User: How does this minibinder sit on its target, a bacterial polymerase beta nucleotidyltransferase domain-containing protein?

Target: MLKYGLPPDQIEKIQAIFAKYPQVKRVLLYGSRAKGDYRNGSDIDLTLLGESLDLAVQFDLENELDDLLLPYKIDLSIFQHIDNPSLLAHIQRVGLPFFVRSENVVQV

Starting design: MIKEYIEFLKKLYKGVQKFGKKVFDKAQEEGASLKFLQKILKIYRPIKEVVRKEIRKYQRLLQ

Here is the predicted structure of the unmutated complex.
Amino acid sequence: MLKYGLPPDQIEKIQAIFAKYPQVKRVLLYGSRAKGDYRNGSDIDLTLLGESLDLAVQFDLENELDDLLLPYKIDLSIFQHIDNPSLLAHIQRVGLPFFVRSENVVQV
Amino acid sequence: MIKEYIEFLKKLYKGVQKFGKKVFDKAQEEGASLKFLQKILKIYRPIKEVVRKEIRKYQRLLQ
């Protein structure tokens, strides 16, 4: 069963890396995989949400994600650092929860 | 030969990661702005991606 066009084992590997970093509260998927118009080699576009995130954490996360050597490019960002208005609008329109730290999750 | 090339590429990849982190950490220690640190990442990402793609290419050839 594929989710976002990805095998479940690959999703689990990515999520396990996010789980190692308590600063990461939520991760949103956007782009073609969130819209459903992806191709087999499409990027995985992810943005991080949390209060203690900085570029040092992002640097380490990117290196760990790259070490998986997945057949896709993972495009990672910190949501609070995004200043492109069209990108923010896109994320608001199509963003899907990819990772949510499970402590006190309330979803409607 | 392919296995040896893959091992070379993996060592190169780890070297790129170590050097990139060293540059980033030094800039952050010296008080670089968020914008400057973001520029380092923008330069770093394509460089590591070239090596990662090459590793993936030759790993497929071993299949």

Model: All structures and mutation effects here are inferred from computed predictions, not measured. Two binder helices lie against an acidic target helix and the loop after it. The binder's F24, L34, L41 and Y44 cover a hydrophobic patch around target L55 and F59. Its K14, K21, R45 and K48 form salt bridges with the acidic side chains, while its R52 and R56 hydrogen-bond to the loop's backbone.

User: What do F24E, Q38T and K48Y do together?

Model: Predicted affinity falls sharply, so the starting design remains the incumbent. The mutant cannot be placed reliably, leaving its contacts unknown. Putting a charge where F24 covers the hydrophobic patch could hurt, as could losing K48's salt bridges to target E62 and D66.

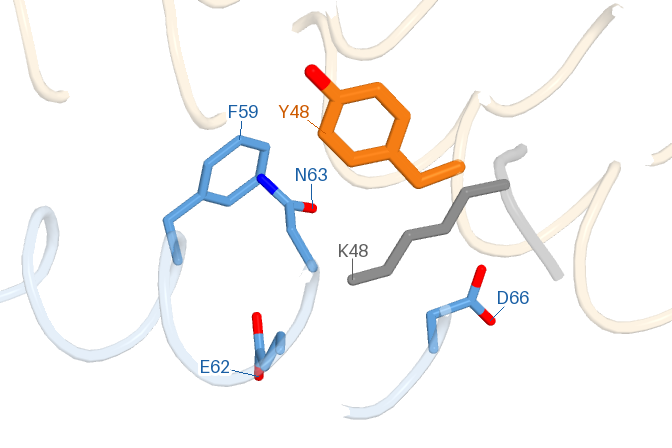
K48Y near target E62 and D66, with the old side chain gray, the new one orange and target residues blue. Each close-up shows one of several predicted models, with close polar atoms joined by dashes; some don't hold up in repeat predictions, and the text doesn't count them.

User: What about Y13L, L41V and P46N?

Model: This mutant is a far better predicted binder and becomes the incumbent. L13 only grazes target D66, where tyrosine rested. V41 keeps target F59 but leaves L55, and position 46 still has no lasting contact. Elsewhere, binder R45 gains a salt bridge to target D75, while binder K48 loses its bridge to E62. Removing a proline may steady the second helix, but no single mutation can be credited.

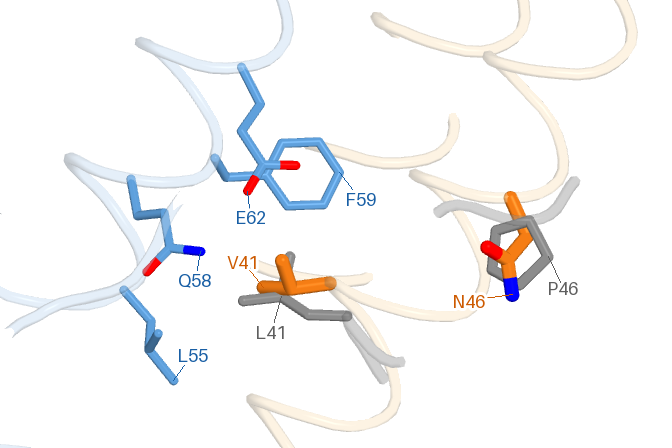
L41V and P46N, with target L55, F59 and E62.

User: On that background, how do Q17H, Q28M and E30A fare?

Model: They are predicted to weaken binding greatly. H17 still touches target N63 but lacks glutamine's hydrogen bonds to that residue's backbone and to target D67. The other positions hardly engage the target, so those lost bonds are the likeliest cause.

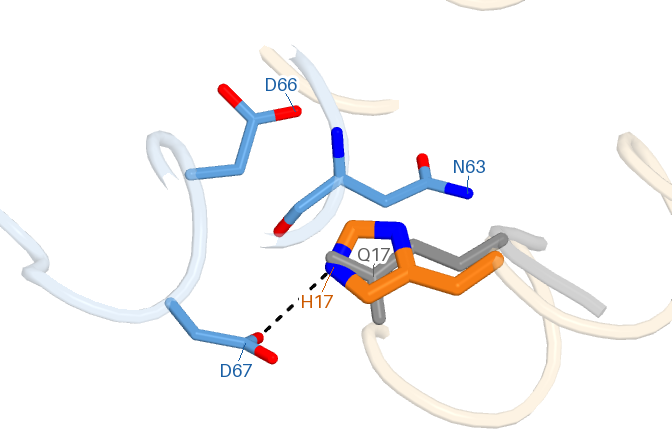
Q17H beside target N63 and D67.

User: And K10N, G20P and E49Y?

Model: Predicted affinity decreases steeply. N10 loses a faint touch on target L69, yet P20 settles against target F59, and Y49 against target Y72 and K73. Such gains don't explain the decline; proline may disrupt the first helix, since it cannot donate a backbone hydrogen bond.

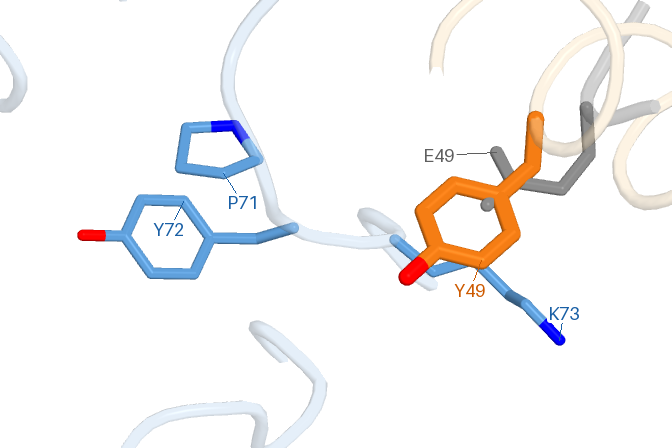
E49Y beside target Y72 and K73.

User: What does K48H do alone?

Model: It makes a much poorer predicted binder. Lysine hydrogen-bonds to target N63 and forms a salt bridge with target D66. Histidine reaches only D66, with a hydrogen bond replacing the bridge, and binder R45 lets go of target D75 and L76. Lysine's length and charge both appear useful.

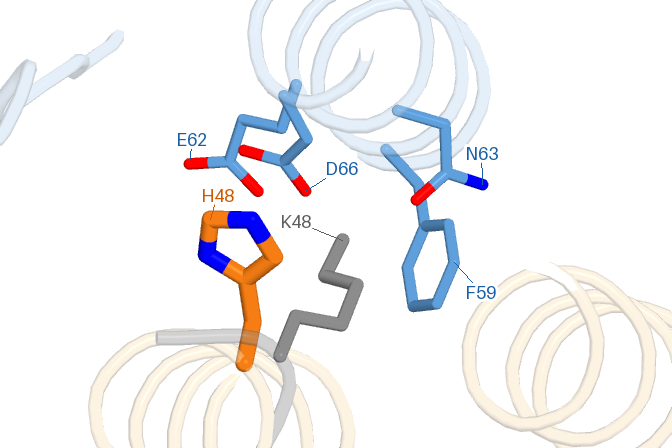
K48H with target N63 and D66.

User: How about Q17Y?

Model: The mutant is inferior by the score. Tyrosine lies against target F59 and N63 and bonds to D60, but gives up the hydrogen bonds to the target's N63 backbone and D67. Histidine loses these too, suggesting that glutamine's amide fits better than a ring.

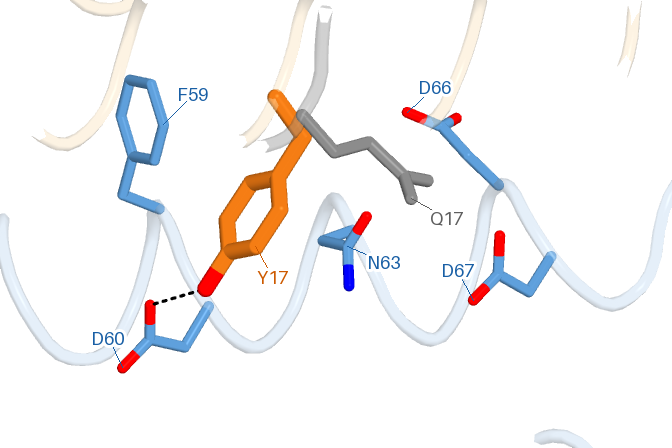
Q17Y among target F59, D60, N63 and D67.

User: Does I40T change anything?

Model: Predicted affinity is essentially level, and the incumbent stays. Isoleucine's glancing contact with target F59 disappears, as does binder V41's packing there, apparently at little cost.

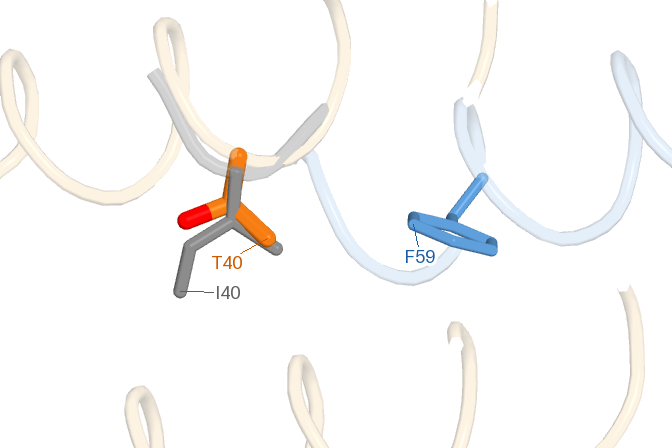
I40T near target F59.

User: What happens with E49F?

Model: Predicted affinity rises, making this the new incumbent. Glutamate merely brushes target K73, whereas phenylalanine rests against both Y72 and K73, probably covering their nonpolar surfaces. Binder R45 and N46 also engage target K73, and binder R52 gains a salt bridge to target D66. Tyrosine makes similar contacts at 49, so that earlier mutant's decline may stem from its other mutations.

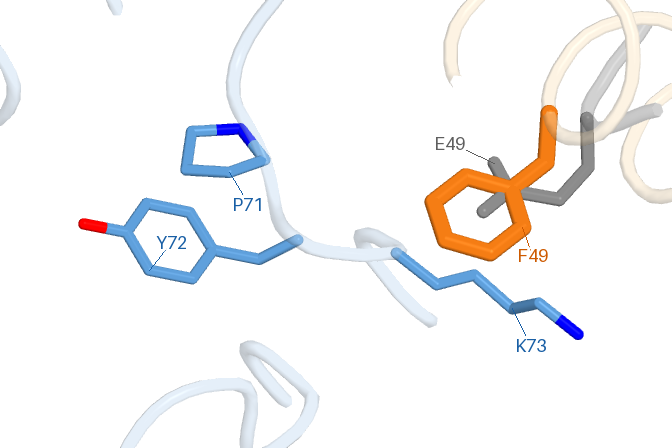
E49F beside target Y72 and K73.

User: With F49 in place, what of Q28G, R45I and F49I?

Model: The combination is far inferior by the score. I45 touches target E62 but loses arginine's salt bridges to E62 and D75 and its hydrogen bond to the target's L76 backbone. I49 keeps target K73 without reaching Y72, and G28 makes no stable contact. Lost charge pairing and aromatic packing may both contribute.

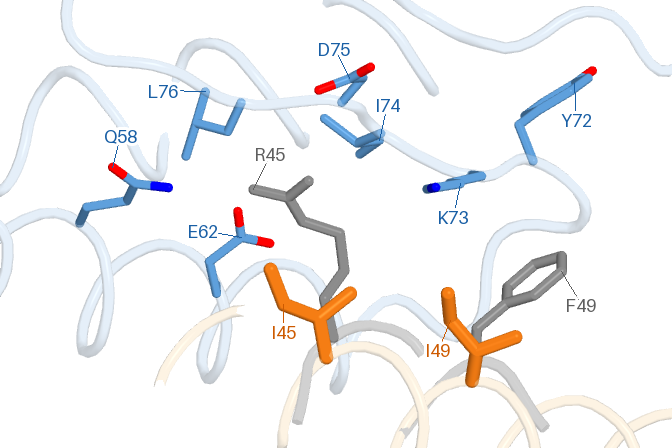
R45I and F49I with target E62, Y72, K73 and D75.

User: And K14Y, K21N and R45K?

Model: Together they are predicted to weaken binding substantially. Y14 loses the salt bridge to target D67, and N21 trades the one to target D60 for a hydrogen bond to N63. K45 still pairs with target E62 and D75 but misses K73 and the L76 backbone. Shedding positive charge against this acidic face plausibly hurts, though the effects cannot be separated.

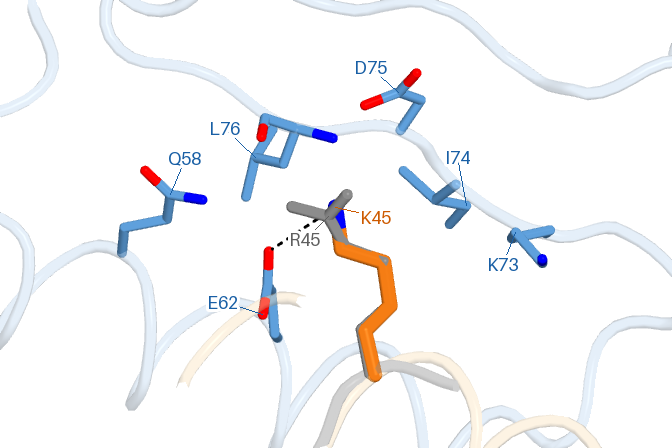
R45K near target E62, D75 and L76.

User: What if R45K comes with K21W and F49L?

Model: Predicted affinity again falls a long way. W21 rests on target A56 and D60 without a salt bridge, L49 loses target Y72, and K45 misses the same contacts as before. Every mutant replacing R45 fares badly, but each carries other mutations, so arginine's importance remains an inference.

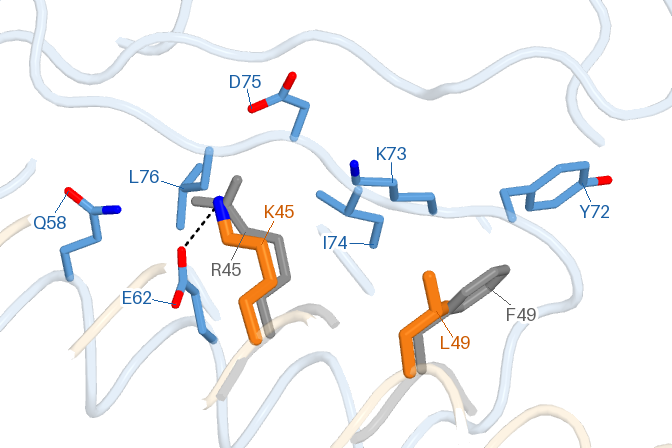
R45K and F49L with target E62, Y72, K73 and D75.

User: How does Q28M do by itself?

Model: It ties with the incumbent, roughly, and is not kept. Methionine turns a light touch on target A56 into closer packing, with no evident benefit. This further implicates Q17H in the earlier mutant containing both.

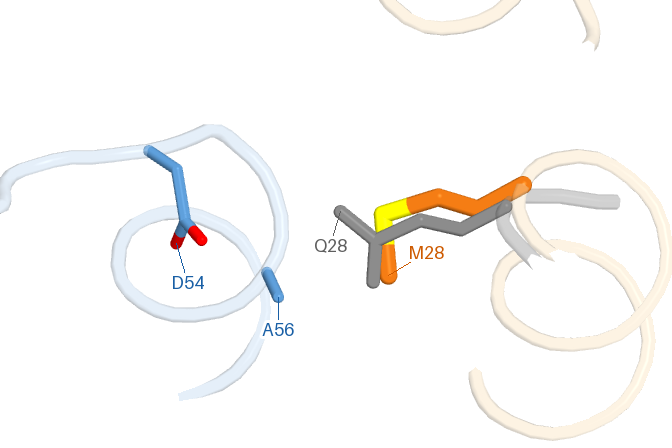
Q28M near target D54 and A56.

User: What does R52Y do?

Model: The result is a far poorer predicted binder. Tyrosine lies against target D66 and L69 and keeps the hydrogen bond to L70's backbone, but loses the target's Y72 backbone and the D66 salt bridge. Binder R45, N46 and K48 shed contacts too, suggesting that the ring unsettles its surroundings.

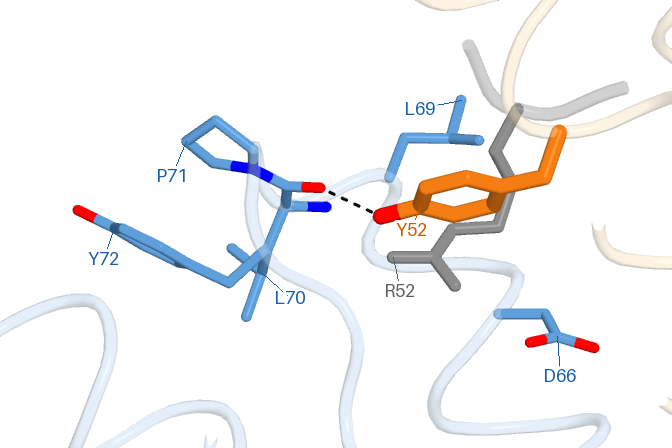
R52Y among target D66, L69, L70 and Y72.

User: And F24L, R52K and R56I together?

Model: Predicted affinity hardly moves, so the incumbent stands. K52 loses the salt bridge to target D66 yet retains the backbone bonds to target L70 and Y72, hinting that these matter more. L24 still covers target L55 and F59, while I56 rests against target L69 and P71.

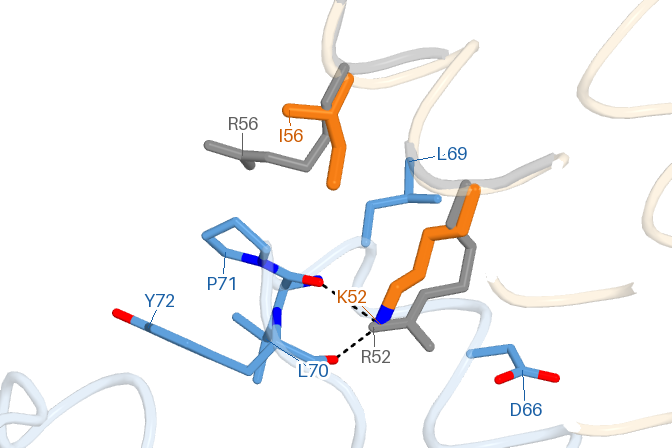
R52K and R56I with target D66 and the L69 to Y72 loop.

User: What about R56I alone?

Model: It is about equal by the score and is not adopted. Isoleucine keeps the contact with target P71, and arginine's hydrogen bond to the target's L69 backbone seems dispensable.

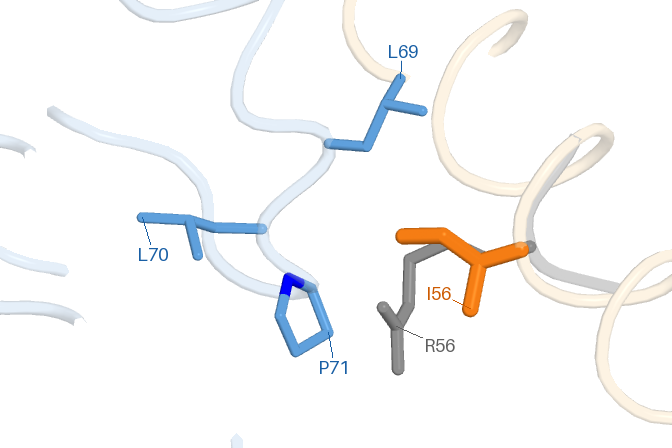
R56I beside target L69 and P71.

User: And F24L alone?

Model: Predicted binding is much the same, and F24 stays. Leucine holds target F59 but releases L55 and A56. Binder L37 and V41 take up target L55, and binder K21 reaches target A56, which may compensate.

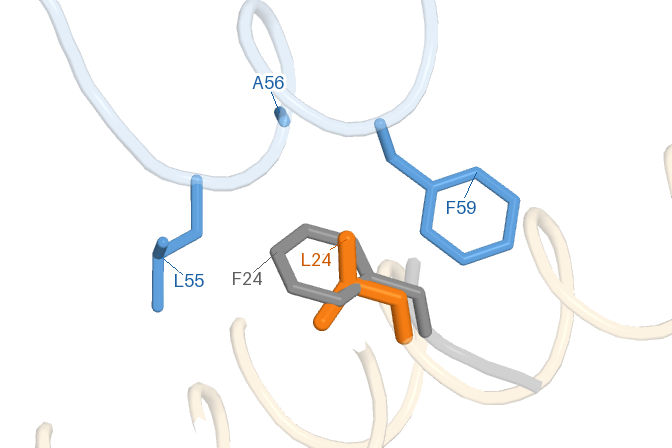
F24L with target L55, A56 and F59.

User: Which design is best overall?

Model: The incumbent carrying Y13L, L41V, P46N and E49F, a far better predicted binder than the start.

Final design: MIKEYIEFLKKLLKGVQKFGKKVFDKAQEEGASLKFLQKIVKIYRNIKFVVRKEIRKYQRLLQ

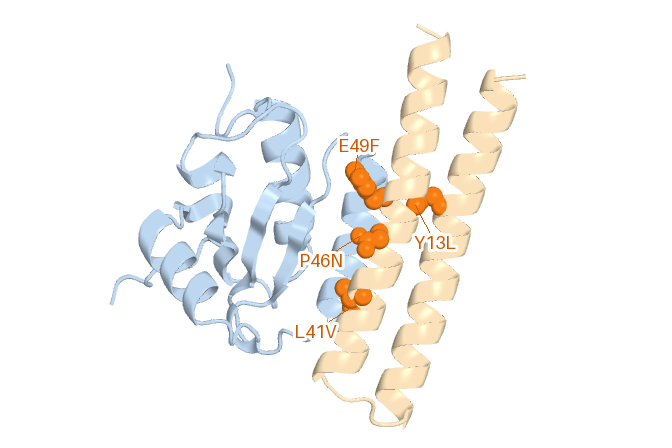
The final complex, with the target pale blue, the binder pale orange and side chains that differ from the start as orange spheres.

User: What does this target want from a binder?

Model: The predictions favor long, positive side chains facing its acids: binder K14 at target D67, K21 at D60, R45 at E62 and D75, and K48 at D66. Of these, only K48 is tested alone. They also favor glutamine's hydrogen bonds at binder position 17, an aromatic ring at 49 against target Y72 and K73, and arginine, or perhaps lysine, at 52 to reach the loop backbone.

Hydrophobic side chains at binder positions 24, 34, 41 and 44 cover the patch around target L55 and F59, with leucine serving about as well as phenylalanine at 24. Binder positions 28, 40 and 56 tolerate the single mutations tried. The predictions argue against rings at 17, 48 and 52 and, less directly, against proline within the helices, a charge on the hydrophobic patch, or stripping positive charge from the face that meets the acidic helix.